# Side-chain changes in a nanobody designed against a Streptomyces ribonuclease domain

A tryptophan, set on a strand beside arginine-bearing loops, marks the site studied here. The target is the ribonuclease domain-containing protein of Streptomyces violascens, and the binder is a 119-residue nanobody. None of these binders has been made or assayed, and all structures and binding effects are predictions.

Target: MAEAPLRGHISASALARPGATAACRASAAVPQRACDTLVKIDAGQWPPADAPGTKGGTSWPNRDQALRVADDGGKPIRYQEWDVNPKQPGKSRDGEGIVTGDDGSAWYSADNSRGFARMR

Starting nanobody: QVKLQESGGGLVQPGESLTLSCAVSVRISRIYEFGWYRQAPGKQREMVASISSSGITYYLDSVKGRFTVSRDNTKNTVKLQMNSLKPEDTAIYYCNALRETEEVAQSYWGQGTQVTVSS

The predicted pose of the binder on its target:
Amino acid sequence: MAEAPLRGHISASALARPGATAACRASAAVPQRACDTLVKIDAGQWPPADAPGTKGGTSWPNRDQALRVADDGGKPIRYQEWDVNPKQPGKSRDGEGIVTGDDGSAWYSADNSRGFARMR
Amino acid sequence: QVKLQESGGGLVQPGESLTLSCAVSVRISRIYEFGWYRQAPGKQREMVASISSSGITYYLDSVKGRFTVSRDNTKNTVKLQMNSLKPEDTAIYYCNALRETEEVAQSYWGQGTQVTVSS
């Protein structure tokens, strides 16, 4: 059976907690295009081969404690940064980015990592 | 808006101790993590110590065993105990708070307090 699971089998309490989802949550602060890119990141399909110069999977050091340094167990979190949009030839890199943590978190920034909205 | 105010800085001799305190304008809760940073003239700001919401601490290697960070949620304060001070510890010390919710991560900085260890 290669079809998607039936949605009616998931209890409401398992879905009730904001921010506890594994899926990307589009909102006023997280545009749908960023969520679309995160899906590709999670599938190992980002950056795209047909947009050279697109940044993806680069180590991000979190120097200023803009995100948590360690998880609840005290393990340091490793972060990677990704462009949201494919790089356009001849154009400057825009300020939109995604930062993913090895704790399973993902964060969107519209402004060169100066503030973050949670994606998952 | 979270406001942070550092105090306890000053001029001391090598080997002496200081306690820095950071007053936090909001109730400290499980969504706040704190750190102490320092910046010496002509250098980039560096993390000295951090303390998670569960009390897990990290320290810059050069201060391990001499500095202790702590948080007191009932007094809304974060402290940095600095023992065995050295001239290389001379810097402006800043308190940092990270507020991380299910929606956002926001970082806040105090204005800093000067620590000078005479040479």

Numbering is sequential along each chain, rather than following an antibody scheme. At the start, the binder's CDR3 lies against target Q65, L67, R68 and W107 and forms backbone hydrogen bonds with target F116 and R118. Its framework meets target D64 and Q65, and its CDR2 reaches target G74. Each mutant is built from the current lead, initially this starting design, and compared with it.

## 1. S53A and L98A

This mutant underperforms severely in silico, and no reliable bound arrangement emerges. Binder S53, in CDR2, has no stable contact to lose, whereas L98, in CDR3, rests against target Q65, L67 and R68. Removing that hydrophobic bulk is the likelier cause, although the changes are not separated.

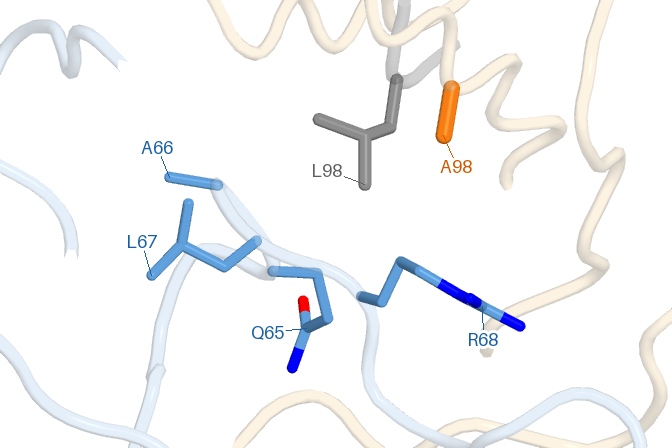
L98A beside target Q65, A66, L67 and R68, with the old side chain gray, the new one orange and target residues blue. Only one of the repeated predictions is pictured each time, with dashes for its possible hydrogen bonds; a bond that most other predictions lack is treated as absent in the text.

## 2. R30Y and T101S

The modelled interface deteriorates. Binder position 30, in CDR1, makes no lasting contact as either residue, and position 101, in CDR3, only grazes target W107 and R118 before and after. The contacts do not explain the decline.

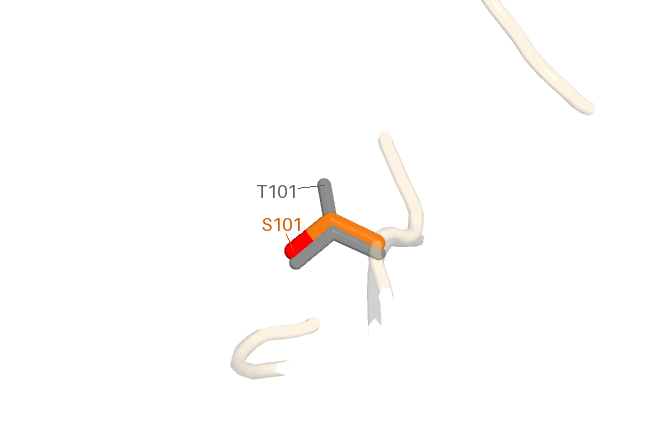
T101S, with no target residue near enough to be drawn.

## 3. T101E and E103Y

These CDR3 changes underperform by a wide margin in silico, leaving no dependable model of the complex. In the current lead, binder T101 is peripheral and E103 pairs its backbone with that of target R118. Tyrosine could in principle keep such a bond, so the cause is unclear.

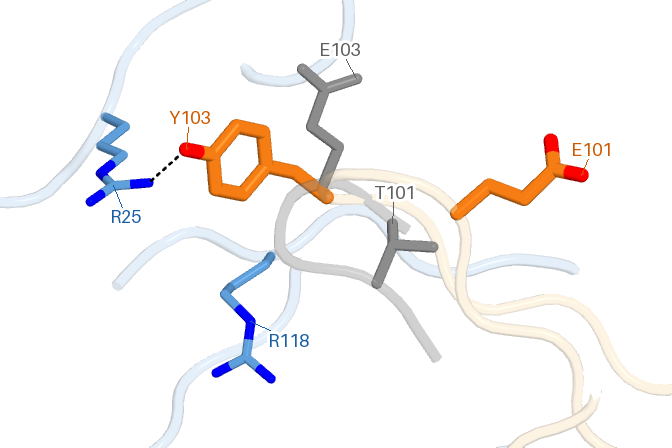
E103Y and T101E with target R25 and R118.

## 4. R30Q and S53D

The mutant underperforms in silico. Neither position holds a steady contact before or after, yet the nanobody shifts. Binder Y32 gains contact with target R68, and E33 bonds to the backbone of target V69. Meanwhile, binder L98 leaves target Q65 and E100 loses its packing and salt bridge with R68, which may outweigh the gains.

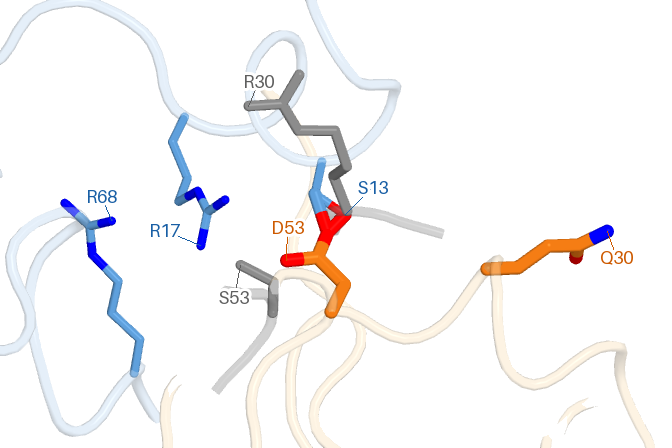
S53D and R30Q with target S13, R17 and R68.

## 5. F34R

With this CDR1 change, the modelled interface deteriorates. The phenylalanine brushes target Q65, while the arginine finds no stable partner. Binder Y32 reaches target R68, but N96 and L98 lose Q65, and the E100 salt bridge to R68 breaks. Position 34 of this fold probably faces the core, where a charge could unsettle neighbouring residues.

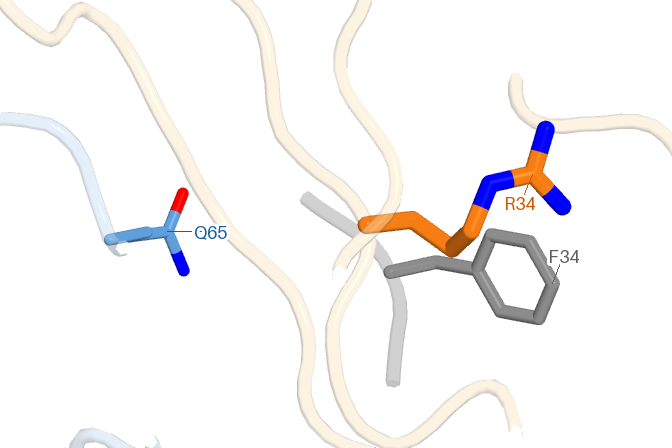
F34R near target Q65.

## 6. E33D

This mutant outperforms the starting design in silico and becomes the current lead. In CDR1, the glutamate merely lies against target R68, whereas the shorter aspartate forms a salt bridge with it. Binder E100 gives up its own bridge to R68, so the benefit may reflect a better-placed negative charge.

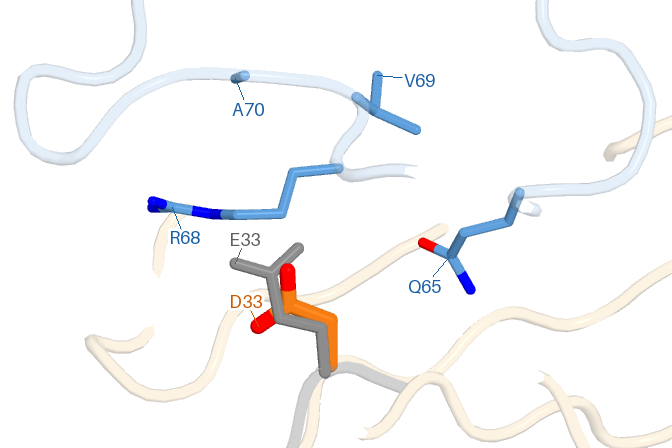
E33D with target Q65, R68, V69 and A70.

## 7. S54R and S107T

The modelled interface improves, and both changes join E33D in the current lead. In CDR2, arginine lies along target D72, which serine hardly reaches, and brings a complementary charge. In CDR3, threonine turns a glancing contact into a hydrogen bond to the backbone of target Q65.

Binder Y37 and N96 also gain bonds to the backbones of target R63 and D64, respectively, although the D33 salt bridge disappears. A firmer hold on this loop may explain the gain, but neither change can be credited alone.

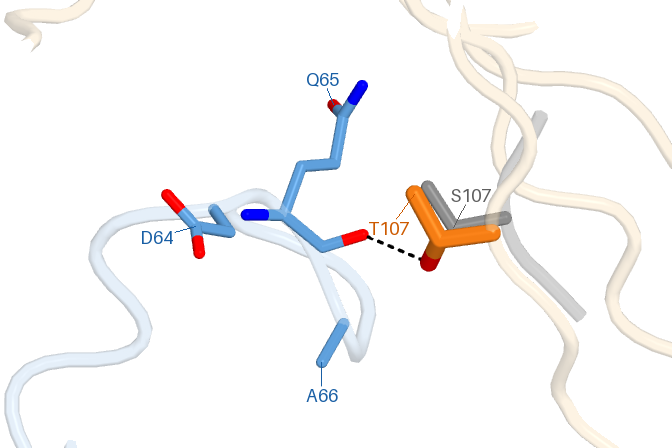
S107T with target D64, Q65 and A66.

## 8. L98M and V104W

Together, these CDR3 changes underperform in silico. Methionine keeps the leucine's contacts with target Q65, L67 and R68, and tryptophan, like valine, only skims target W107 and F116 to R118. The added bulk secures nothing new, and binder Y37 loses its bond to target R63, a possible contributor.

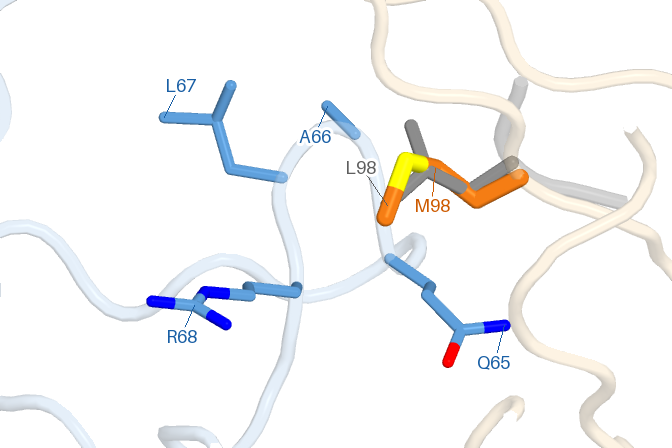
L98M with target Q65, A66, L67 and R68.

## 9. R54D

Reversing this CDR2 charge makes the modelled interface deteriorate. The arginine's contact with target D72 gives way to two acidic side chains in close proximity, and repulsion is the natural inference.

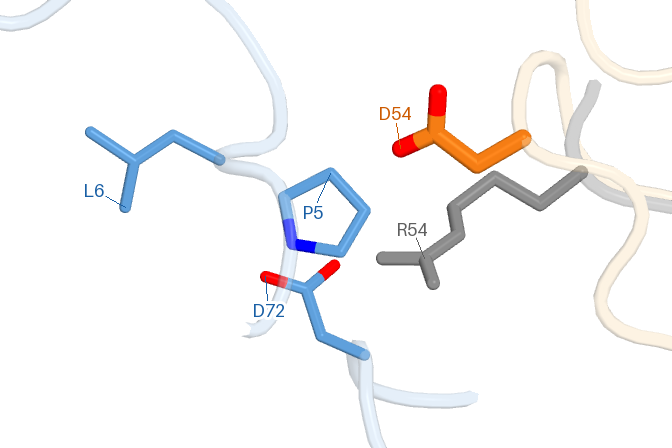
R54D with target P5, L6 and D72.

## 10. S50P and R54P

These CDR2 changes leave the modelled interface about level, and the current lead stays. Binder position 50 trades a faint contact with target Q65 for packing against V69, which binder M47 also reaches, while P54 scarcely meets target D72. Binder D33 regains its bridge to target R68, and Y37 loses its bond to R63. Gains and losses may cancel, and arginine at 54 appears dispensable in this combination.

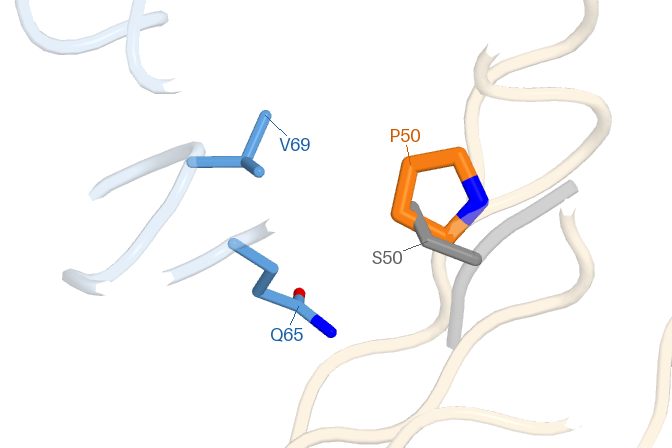
S50P with target Q65 and V69.

## 11. A105Y and T107S

The modelled interface deteriorates sharply with this CDR3 pair. Tyrosine keeps the alanine's contact with target W107 and its backbone bond to F116, and extends to L67 and R68. Serine loses the threonine's bond to target Q65. Despite new packing by binder Y32, M47 and V104, Y37 and N96 lose their hold on target R63 and D64, suggesting that this loop matters more than the added contacts.

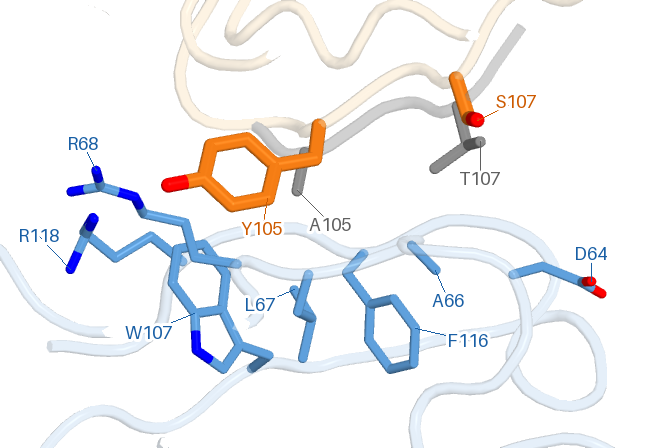
A105Y and T107S with target D64, A66, L67, R68, W107, F116 and R118.

## 12. A105I

Isoleucine underperforms heavily in silico. It retains the contact with target W107 and the backbone bond to F116, and adds packing against L67 and F116. Binder D33 bridges to target R68 and Y37 meets Q65, but E102 loses its backbone bond to target R118. A branched side chain may be too bulky for CDR3 to sit closely along the target strand.

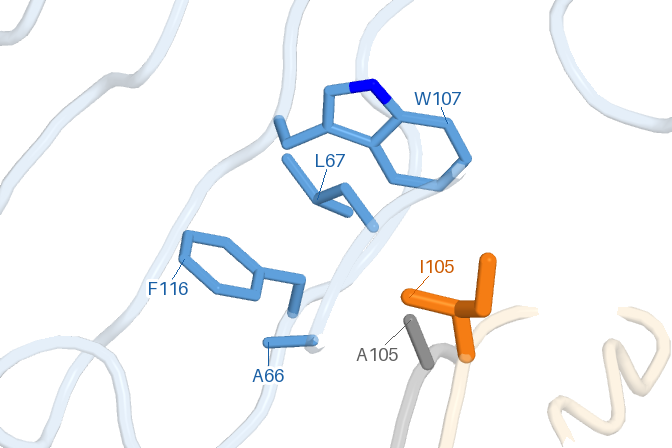
A105I with target A66, L67, W107 and F116.

## 13. G35A and A105G

A large deterioration of the modelled interface follows. Binder position 35, beside CDR1, touches target Q65 only lightly as either residue, though M47 now lies against Q65. Glycine at 105 keeps the backbone bond to target F116 but loses W107. The missing methyl group and added flexibility are plausible causes, but G35A may contribute.

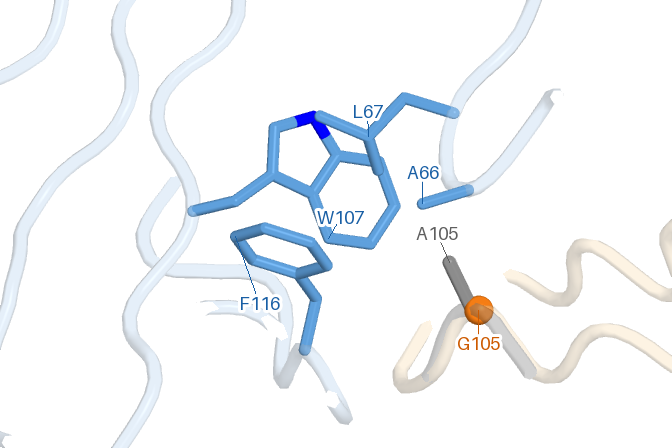
A105G with target A66, L67, W107 and F116.

## 14. E103S and A105V

In silico, this mutant greatly underperforms the current lead. Both CDR3 positions keep their backbone bonds, and valine still meets target W107. Elsewhere, binder D33, Y37 and M47 gain contacts, while I56 loses target G74, E100 its packing against R68, and E102 its bond to R118. The result resembles that of isoleucine, though E103S prevents a firm attribution.

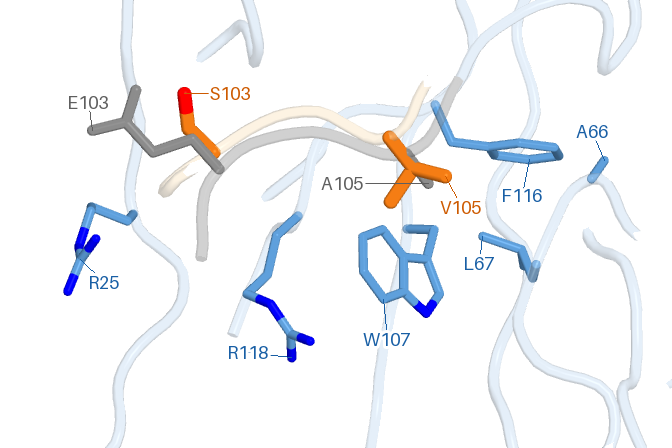
A105V and E103S with target R25, A66, L67, W107, F116 and R118.

## 15. A105Y

On its own, tyrosine underperforms in silico. It again adds target L67 and R68 to the alanine's contacts, and binder M47, R54 and L98 gain interactions. However, binder E100 loses target W107 and its bridge to R118, and Y37 loses R63, consistent with crowding. The decline is milder than in mutant 11, suggesting that threonine at binder position 107 helps.

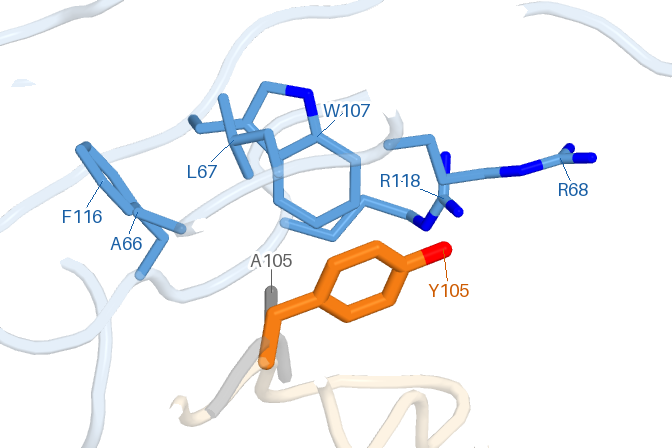
A105Y with target A66, L67, R68, W107, F116 and R118.

## 16. T101D and E103W

The mutant performs much like the current lead in silico and is not adopted. Binder D101 gains a backbone bond to target R118, and W103 preserves the glutamate's backbone pairing with that residue. Binder R54 bridges to target D72, and E100 and Q106 bond to the backbones of target R68 and R114, without net benefit. An acid at 101 with an aromatic at 103 is therefore tolerable here, leaving mutant 3, built on an earlier lead, unexplained.

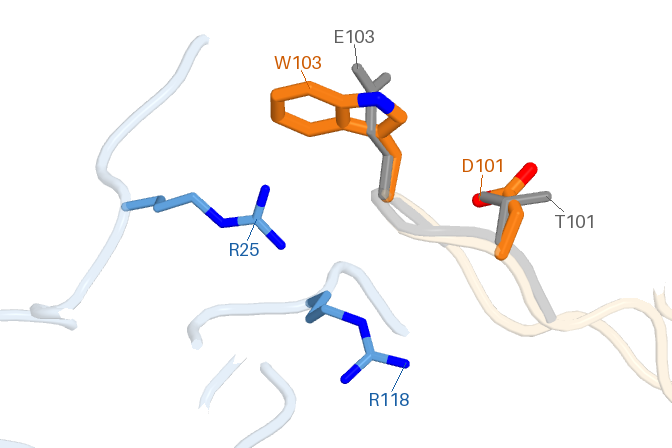
E103W and T101D with target R25 and R118.

## What the target asks of a binder

The best design is mutant 7, which carries E33D, S54R and S107T. It far outperforms the starting design in silico, and its interface is predicted with confidence.

Final nanobody: QVKLQESGGGLVQPGESLTLSCAVSVRISRIYDFGWYRQAPGKQREMVASISSRGITYYLDSVKGRFTVSRDNTKNTVKLQMNSLKPEDTAIYYCNALRETEEVAQTYWGQGTQVTVSS

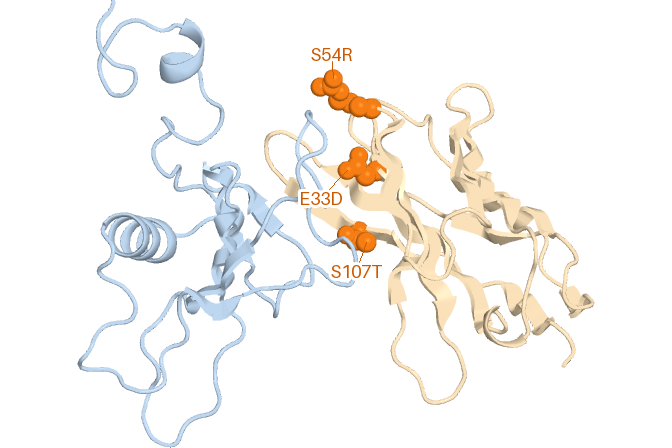
The final complex, with the target pale blue, the binder pale orange and the side chains that differ from the start as orange spheres.

The predictions favor polar groups that can bond to the target's R63 to Q65 loop, supplied by binder Y37, N96 and T107, with R45 and W109 also meeting target D64. Leucine at binder position 98 covers target Q65, L67 and R68. Acids suit the target's arginines: binder E100 bridges R68 and R118 in the final model, and aspartate is preferred to glutamate at 33, although its own bridge comes and goes. In CDR2, I56 covers target G74 and R54 meets D72.

Along the target strand, the models favor backbone bonds from binder positions 102, 103 and 105, with alanine at 105 against target W107. Every mutant that replaces this alanine, whether with a larger or a smaller residue, underperforms in silico. The predictions also argue against an acid facing target D72, arginine in place of binder F34, and bulk that adds contacts at the expense of the existing hydrogen bonds.